Designing a minibinder against an amino acid-binding protein

The target is an amino acid-binding protein, and the chain used here may be one domain of it. The binder is a minibinder of 67 residues, altered by one or two replacements at a time. The binding effects described here are computer predictions; none has been measured in a laboratory, and the structures are models too.

Target sequence: MPVKQITVFLENKCGRLASVTRVIGDQGINIRAFSVADTTDFGILRLIVNEPDRAYEALRKANFTVRMTEVIAVQIPDRPGGLADVLDLMQEAGINIEYMYAFVAQVSGDALAVFRVENTRVAEQLMLGKGIKVLSGEEVYNL

Starting binder sequence: SREVRSVRRSSADGRVSLRLRIFRNPDGSRVFEPEVYRESPSPADDRSANDLRLWALRFIADFLAQN

Folding the sequences together gives this model.
């Protein structure tokens, strides 16, 4: 199962971002990864949490503009060129990466990164065919 | 895009740390990317990582208010 990401669109960025942290914290929901992008007009918060459906509903009820977005979580070898190798594979296969962000690195181990891609099934099959681990939603939520 | 700031914070026991990297794109937009570092998973380290991520989100909110 692909990973569920919560995408939050923030028009009044600083106050609304602080409010998101309170909503998530009050629900006892754990954040596994996030990324923030900030433009002149609005902010985009991307969240990976341990209970995505609860987080989505809580934010929706708190009047945030939210969407559930499908992403893949890839284990990237922690060696020089490991990320570049994954990116090269996707490029060679014609897979468009809309964005990516990292959320876990281990001092002596592999990193975990999130990719938003046009077709998650195709990307998952490509990674598996090359021996690259793709984490299921269940694996990510219970990290 | 260009990295314009990097901040770090560690848990009290030093077992978990977070680096928040701030990038600015040519069009003036910004991206905030946290990365959590830890030796191995444990329930205590999970709580520390979550606390650090919440701290990072608060840092970003304050940063946006000042910049």

The site on the target has three parts. One is a strand running from R32 to D38, with F34 and V36 offering greasy side chains and D38 a negative charge. Beside it lies a second strand, A102 to Q106. The third is a helix carrying L17, A18 and T21, preceded by a loop with N12 and K13.

The binder meets this surface with two elements. Its third strand, around S29 to Y37, lies along the target's strands, and the backbones of R30, F32 and V36 hydrogen-bond with those of the target's D38, V36 and A105. Its first helix, around N50 to A65, lays L57, I60 and A61 over the greasy patch formed by the target's L17, A18, T21 and F34. Each mutant below is compared with the template, meaning the best design so far.

1. The first mutant carried two replacements on the binder's helix, R53Y and L57V, and together they were predicted to be helpful. R53 had lain against the target's I31, R32 and F34, its side chain hydrogen-bonding to the backbone of I31, R32 and F103. Y53 kept the bonds to R32 and F103 and also touched A33. V57 still covered T21 and F34 and reached L17 as well. Removing a positive charge from beside the target's R32 may have helped, but the pair was tested together, so the credit cannot be divided. Both replacements went into the template.

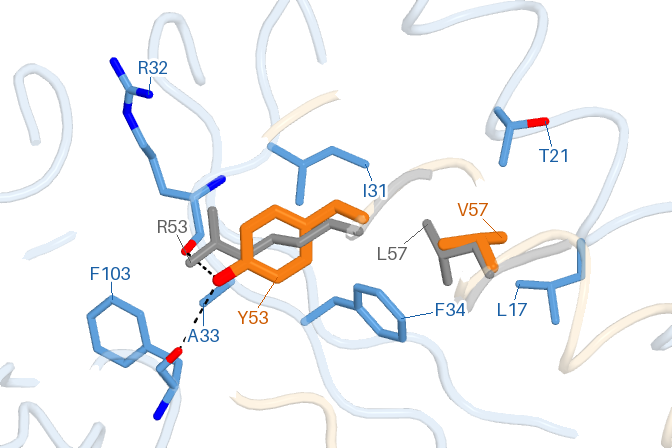
R53Y and L57V on the binder's helix, with the old side chains in gray, the new ones in orange and the target's residues, including I31, R32, F34 and F103, in blue. In every panel, a dashed line is a polar contact in that particular model; the discussion ignores those that don't recur across predictions.

2. E35Y, on the binder's third strand, was predicted to be harmless, leaving affinity about where it was. E35 had made only slight contact with the target's A105, while Y35 lay against both A102 and A105. The larger ring found more surface, but small alanines probably offer it little to grip. The template kept E35.

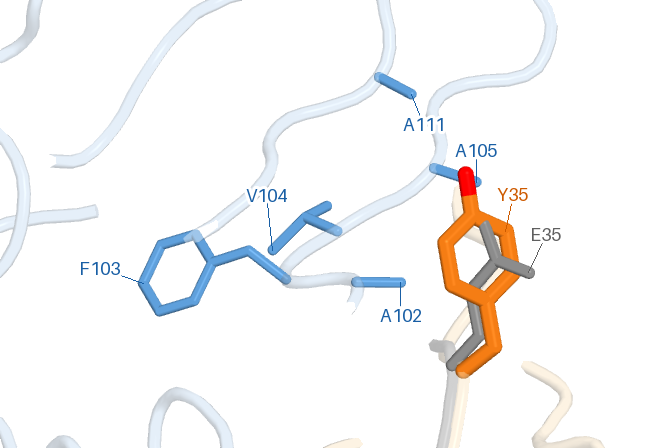
E35Y on the binder's third strand, near the target's A102 and A105.

3. The next mutant tested position 53 alone, with the replacement Y53R. Predicted affinity fell sharply. The arginine still touched the target's I31, R32 and F34, but it lost contact with A33 and the hydrogen bond to the backbone of F103, while gaining one to I31. Arginine also puts a positive charge next to the target's R32, which is a likely reason for the drop. Y53 stayed, and because V57 was present on both sides of this comparison, the preference for tyrosine over arginine belongs to position 53 itself.

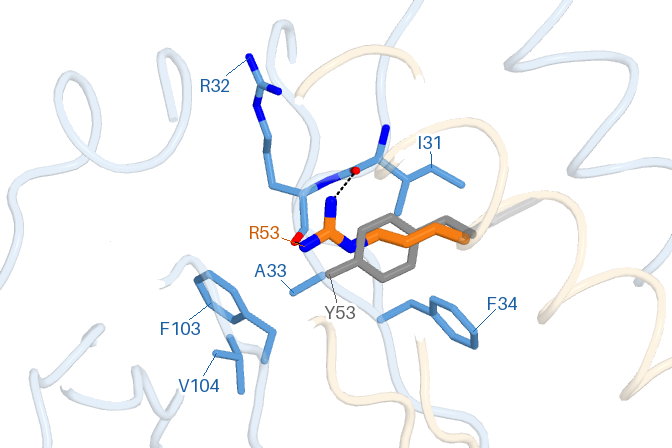
Y53R on the binder's helix, beside the target's I31, R32, F34 and F103.

4. V31S on the strand and A61V on the helix were combined in one mutant, which was expected to reduce affinity greatly. In the template, V31 lightly touched the target's S35, V36 and A37, and A61 sat against C14 and L17. The mutant's model was too uncertain to show new contacts. Valine may be too bulky where alanine fitted closely, or serine too polar for its spot; the pair does not say which. Neither replacement was kept.

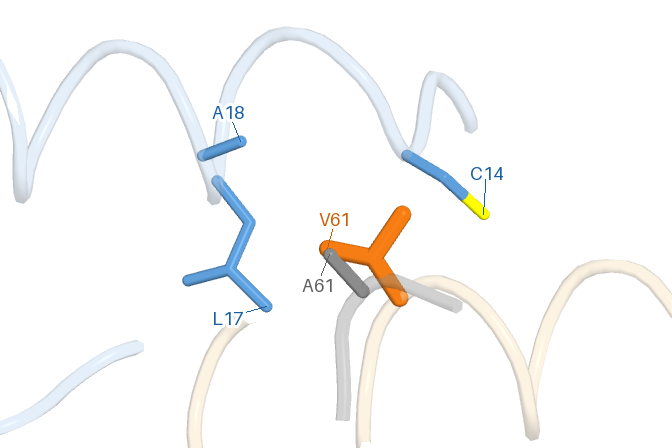
A61V on the binder's helix, facing the target's C14, L17 and A18.

5. E33Y and E39Q, at the strand and in the loop after it, left predicted affinity essentially unchanged. E33 had grazed the target's S35, M100 and Y101, and Y33 settled more firmly against S35 and Y101. Position 39 rested on V107 before and after. Both replacements remove a negative charge, so those charges probably matter little here. The template did not change.

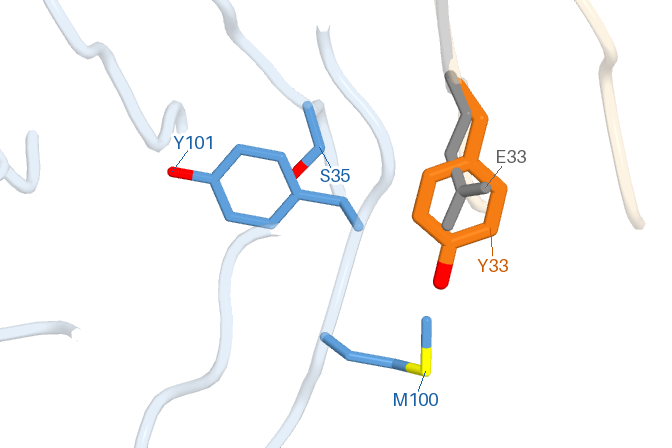
E33Y on the binder's third strand, near the target's S35, M100 and Y101.

6. L64R, near the end of the binder's helix, was predicted to be helpful. L64 had leaned on the target's D38, a poor partner for a greasy side chain. R64 formed a salt bridge with D38, a pairing of opposite charges, and also lay along K13. Elsewhere E35 now reached A102, while A61 and A65 lost their contact with C14. The new charge pair is the likeliest source of the gain, and since the replacement was made alone, the credit is its own. R64 joined the template.

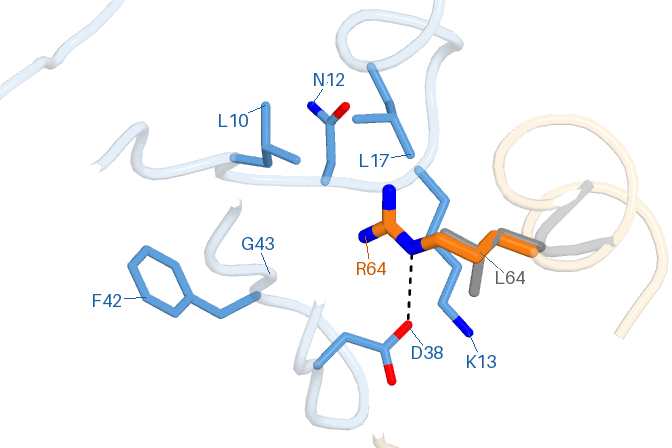
L64R on the binder's helix, near the target's K13 and D38.

7. D46M and I60D, both on the helix, were predicted to be strongly harmful as a pair. D46 had made only faint contact with the target's L143, whereas I60 was nestled among L17, F34 and V36. No trustworthy model of the mutant's contacts emerged. A negative charge pushed into that greasy pocket is a plausible cause, although D46M was not tested separately. The template kept D46 and I60.

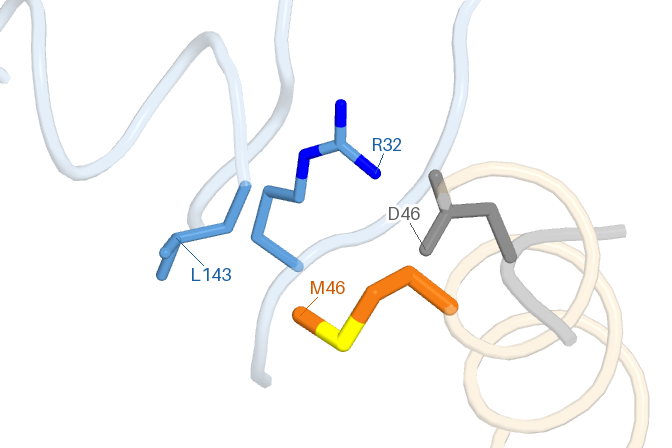
D46M laid onto the earlier design's pose, with the target's R32 and L143.

8. V36F, in the middle of the binder's strand, came out much worse in predicted affinity. The backbone of residue 36 still hydrogen-bonded with that of the target's A105, so the strand pairing there survived. But E35 lost its contact with A102, and Y53 its bond to the backbone of F103, while R64 gained a hydrogen bond to N12. Phenylalanine may simply be too large for this spot. V36 remained.

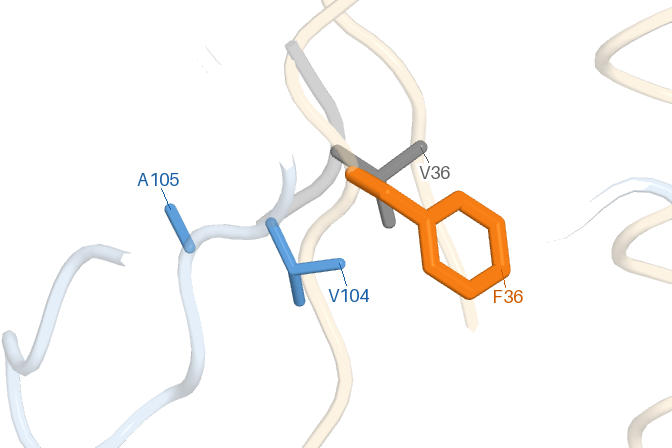
V36F on the binder's third strand, beside the target's V104 and A105.

9. R30E and E39D were tried together, and a large loss of affinity was predicted. R30 had paired with the target's D38 twice over, through a backbone hydrogen bond and a side-chain salt bridge, despite sitting near the positive K13. E39 had rested on V107. The mutant's own contacts could not be modelled reliably. Glutamate at position 30 would set one negative charge against another at D38, a probable reason, though E39D may have contributed. Both original residues stayed.

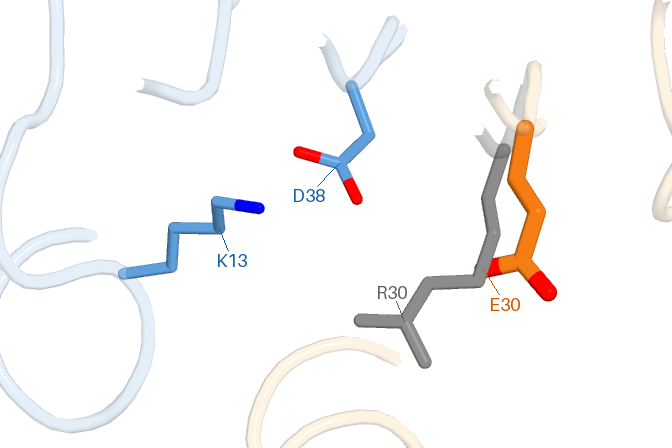
R30E on the binder's third strand, near the target's K13 and D38.

10. R38E, in the loop just after the strand, was expected to reduce affinity greatly. R38 had made backbone hydrogen bonds with the target's A105 and V107, and E38 kept only slight contact with Q106 and V107. The damage spread: V36 lost its backbone bond with A105, Y37 its contact with A105, and Y53 its bond to F103. This end of the strand seems to have come loose, but the contacts do not show why a new side chain would cause that. R38 was retained.

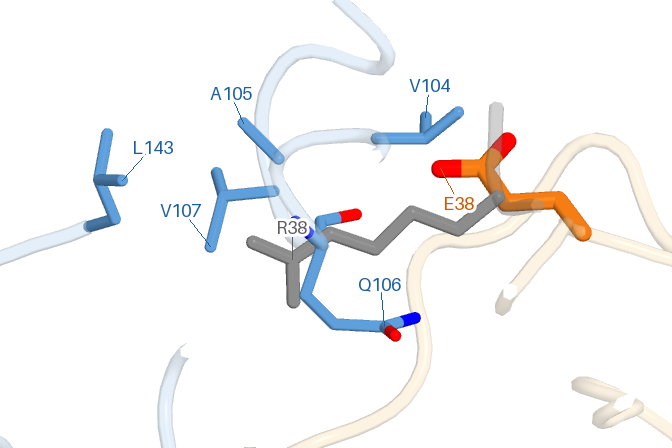
R38E in the binder's loop, near the target's A105, Q106 and V107.

11. Another mutant paired E35I with R38L, and it too was predicted to be strongly harmful. E35 had lain against the target's A102 and A105, while I35 only brushed A102, F103 and V104. L38 kept its backbone bond with V107 but lost the one with A105, and Y53 again lost its bond to F103. Weaker anchoring along this strand fits the result, but the two replacements cannot be separated. The template was left alone.

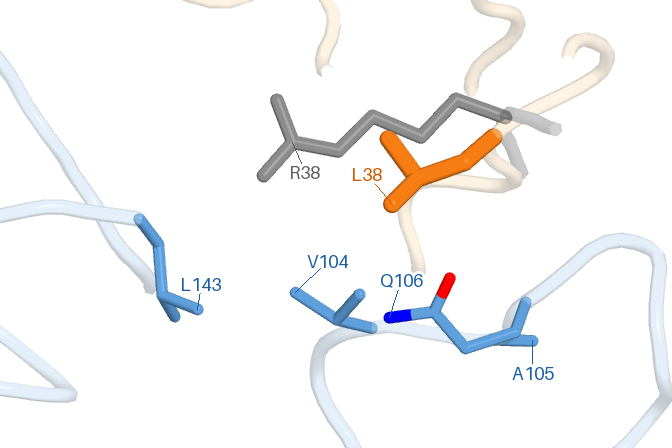
R38L in the binder's loop, near the target's V104, A105 and Q106.

12. V36L on the strand and V57L on the helix, made together, were predicted to enhance affinity. L36 held the same backbone bond with the target's A105. L57, a return to the starting residue, covered T21 and F34 but no longer touched L17. E35 also lost A102, and R64 let go of K13 while keeping its salt bridge with D38. The listed contacts shrank, so they do not explain the gain, nor does the pair show which leucine mattered. Both entered the template.

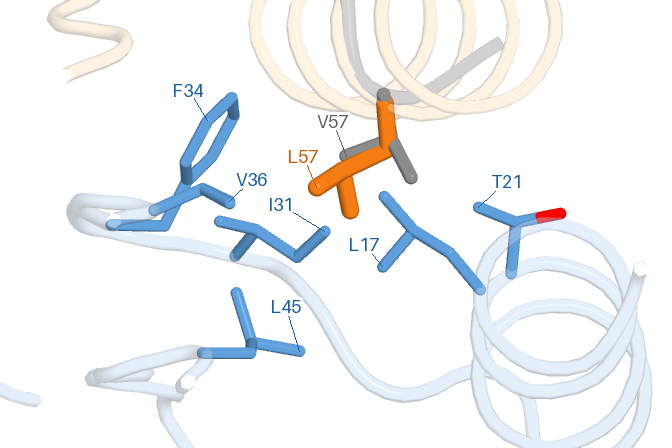
V57L on the binder's helix, facing the target's L17, T21 and F34.

13. R64D reversed the charge near the end of the helix, and predicted affinity fell. The salt bridge with the target's D38 disappeared, and D64 made only light contact with K13. S29 gained contact with T39 and E33 with Y101, while F32 lost its contact with D38. Two negative charges close together are a reasonable explanation. R64 was kept.

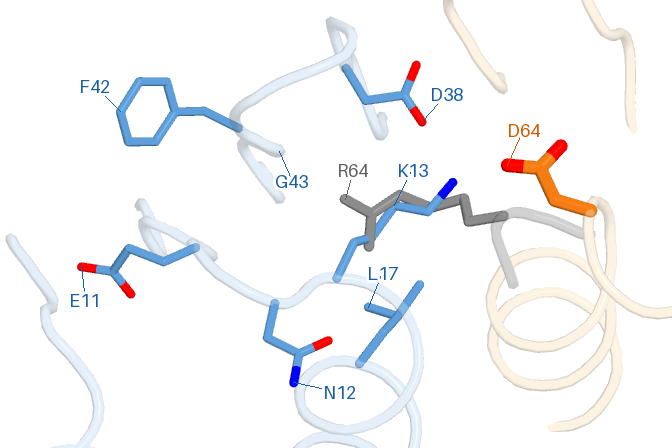
R64D on the binder's helix, near the target's K13 and D38.

14. R30H was likewise predicted to be harmful, again by a plain margin. H30 preserved the backbone hydrogen bond with the target's D38 but lost the side-chain contact and the salt bridge. S29 shifted to bond with the backbone of D38 and touch T39, and V31 met A37, yet these gains apparently did not compensate. Histidine is mostly uncharged at neutral pH, so it is a weaker partner for an aspartate. R30 held its place.

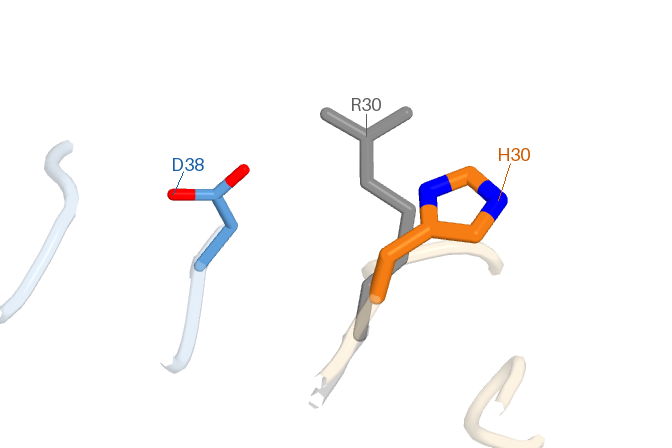
R30H on the binder's third strand, beside the target's D38.

15. L57K and A61L, one helical turn apart, were predicted to be very harmful together. L57 had covered the target's T21 and F34, and A61 had fitted against L17 and A18. The contacts of the mutant could not be modelled with any confidence. Lysine brings a charge to a greasy patch, and leucine brings bulk to a tight spot; either could be to blame. Neither was carried forward.

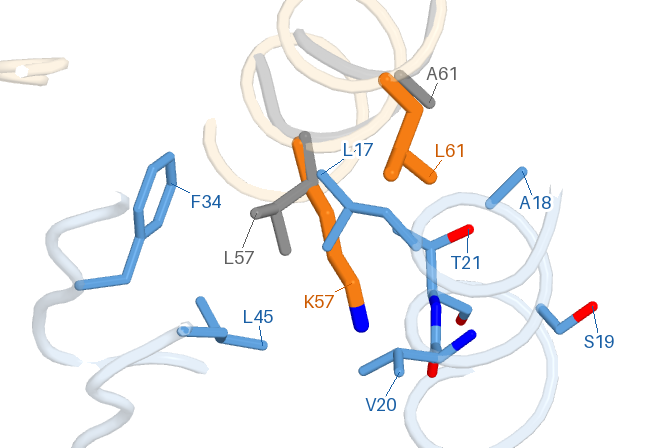
L57K and A61L laid onto the earlier design's pose, with the target's L17, A18, T21 and F34.

16. Y53Q was predicted to be harmless, with affinity about level with the template's. Q53 touched the target's I31 and F34 and kept a side-chain hydrogen bond to the backbone of R32, but lost the one to F103 along with the contacts to R32 and A33. L36 and R38 both gained contact with V104. Glutamine, like tyrosine, is uncharged and can hydrogen-bond, which may be why the change cost so little. Y53 stayed in the template.

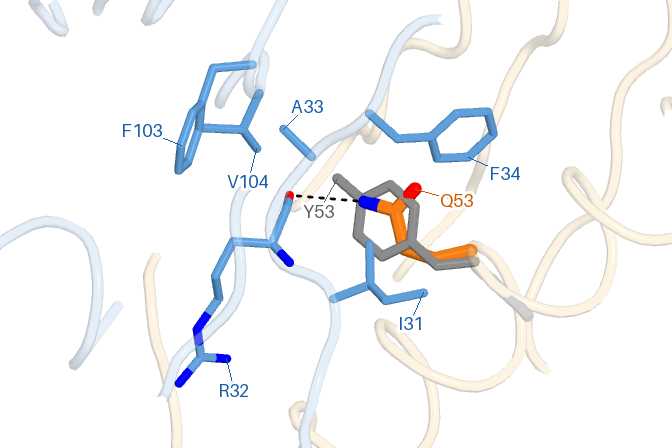
Y53Q on the binder's helix, near the target's I31, R32, F34 and F103.

The best design was therefore the template from the twelfth mutant. It differs from the start by V36L, R53Y and L64R, with leucine back at position 57, and its predicted affinity is far better than the starting design's.

Final binder sequence: SREVRSVRRSSADGRVSLRLRIFRNPDGSRVFEPELYRESPSPADDRSANDLYLWALRFIADFRAQN

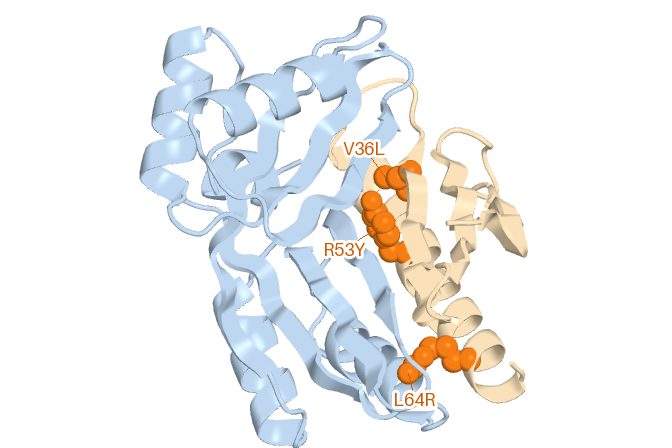
The whole final complex, with the target in pale blue, the binder in pale orange and the side chains that differ from the start shown as orange spheres.

What does this target want from a binder? The predictions favor positive charge around the target's D38. Arginine did best at both binder positions that reach it, 30 and 64. Histidine at 30 and aspartate at 64 each cost affinity, and glutamate at 30 was part of a badly failing pair.

Beside the target's I31, R32 and F103, position 53 favors an uncharged side chain that can hydrogen-bond to the backbone. Tyrosine and glutamine came out about equal, and arginine was much worse than tyrosine.

Over the target's L17, T21 and F34, the helix calls for greasy residues of the right size: leucine or valine at 57, isoleucine at 60 and small alanine at 61. Charge at 57 or 60, and extra bulk at 61, appeared only in failing pairs, so those warnings are likely but unproven.

Along the strand, position 36 accepts valine or leucine but not phenylalanine, and leucine's advantage is uncertain because it arrived with L57. Arginine at 38 is worth keeping: glutamate there was very harmful alone, and leucine failed in a pair. Positions 33 and 35 looked more forgiving, each tolerating tyrosine, so they are better places to explore than to expect large gains.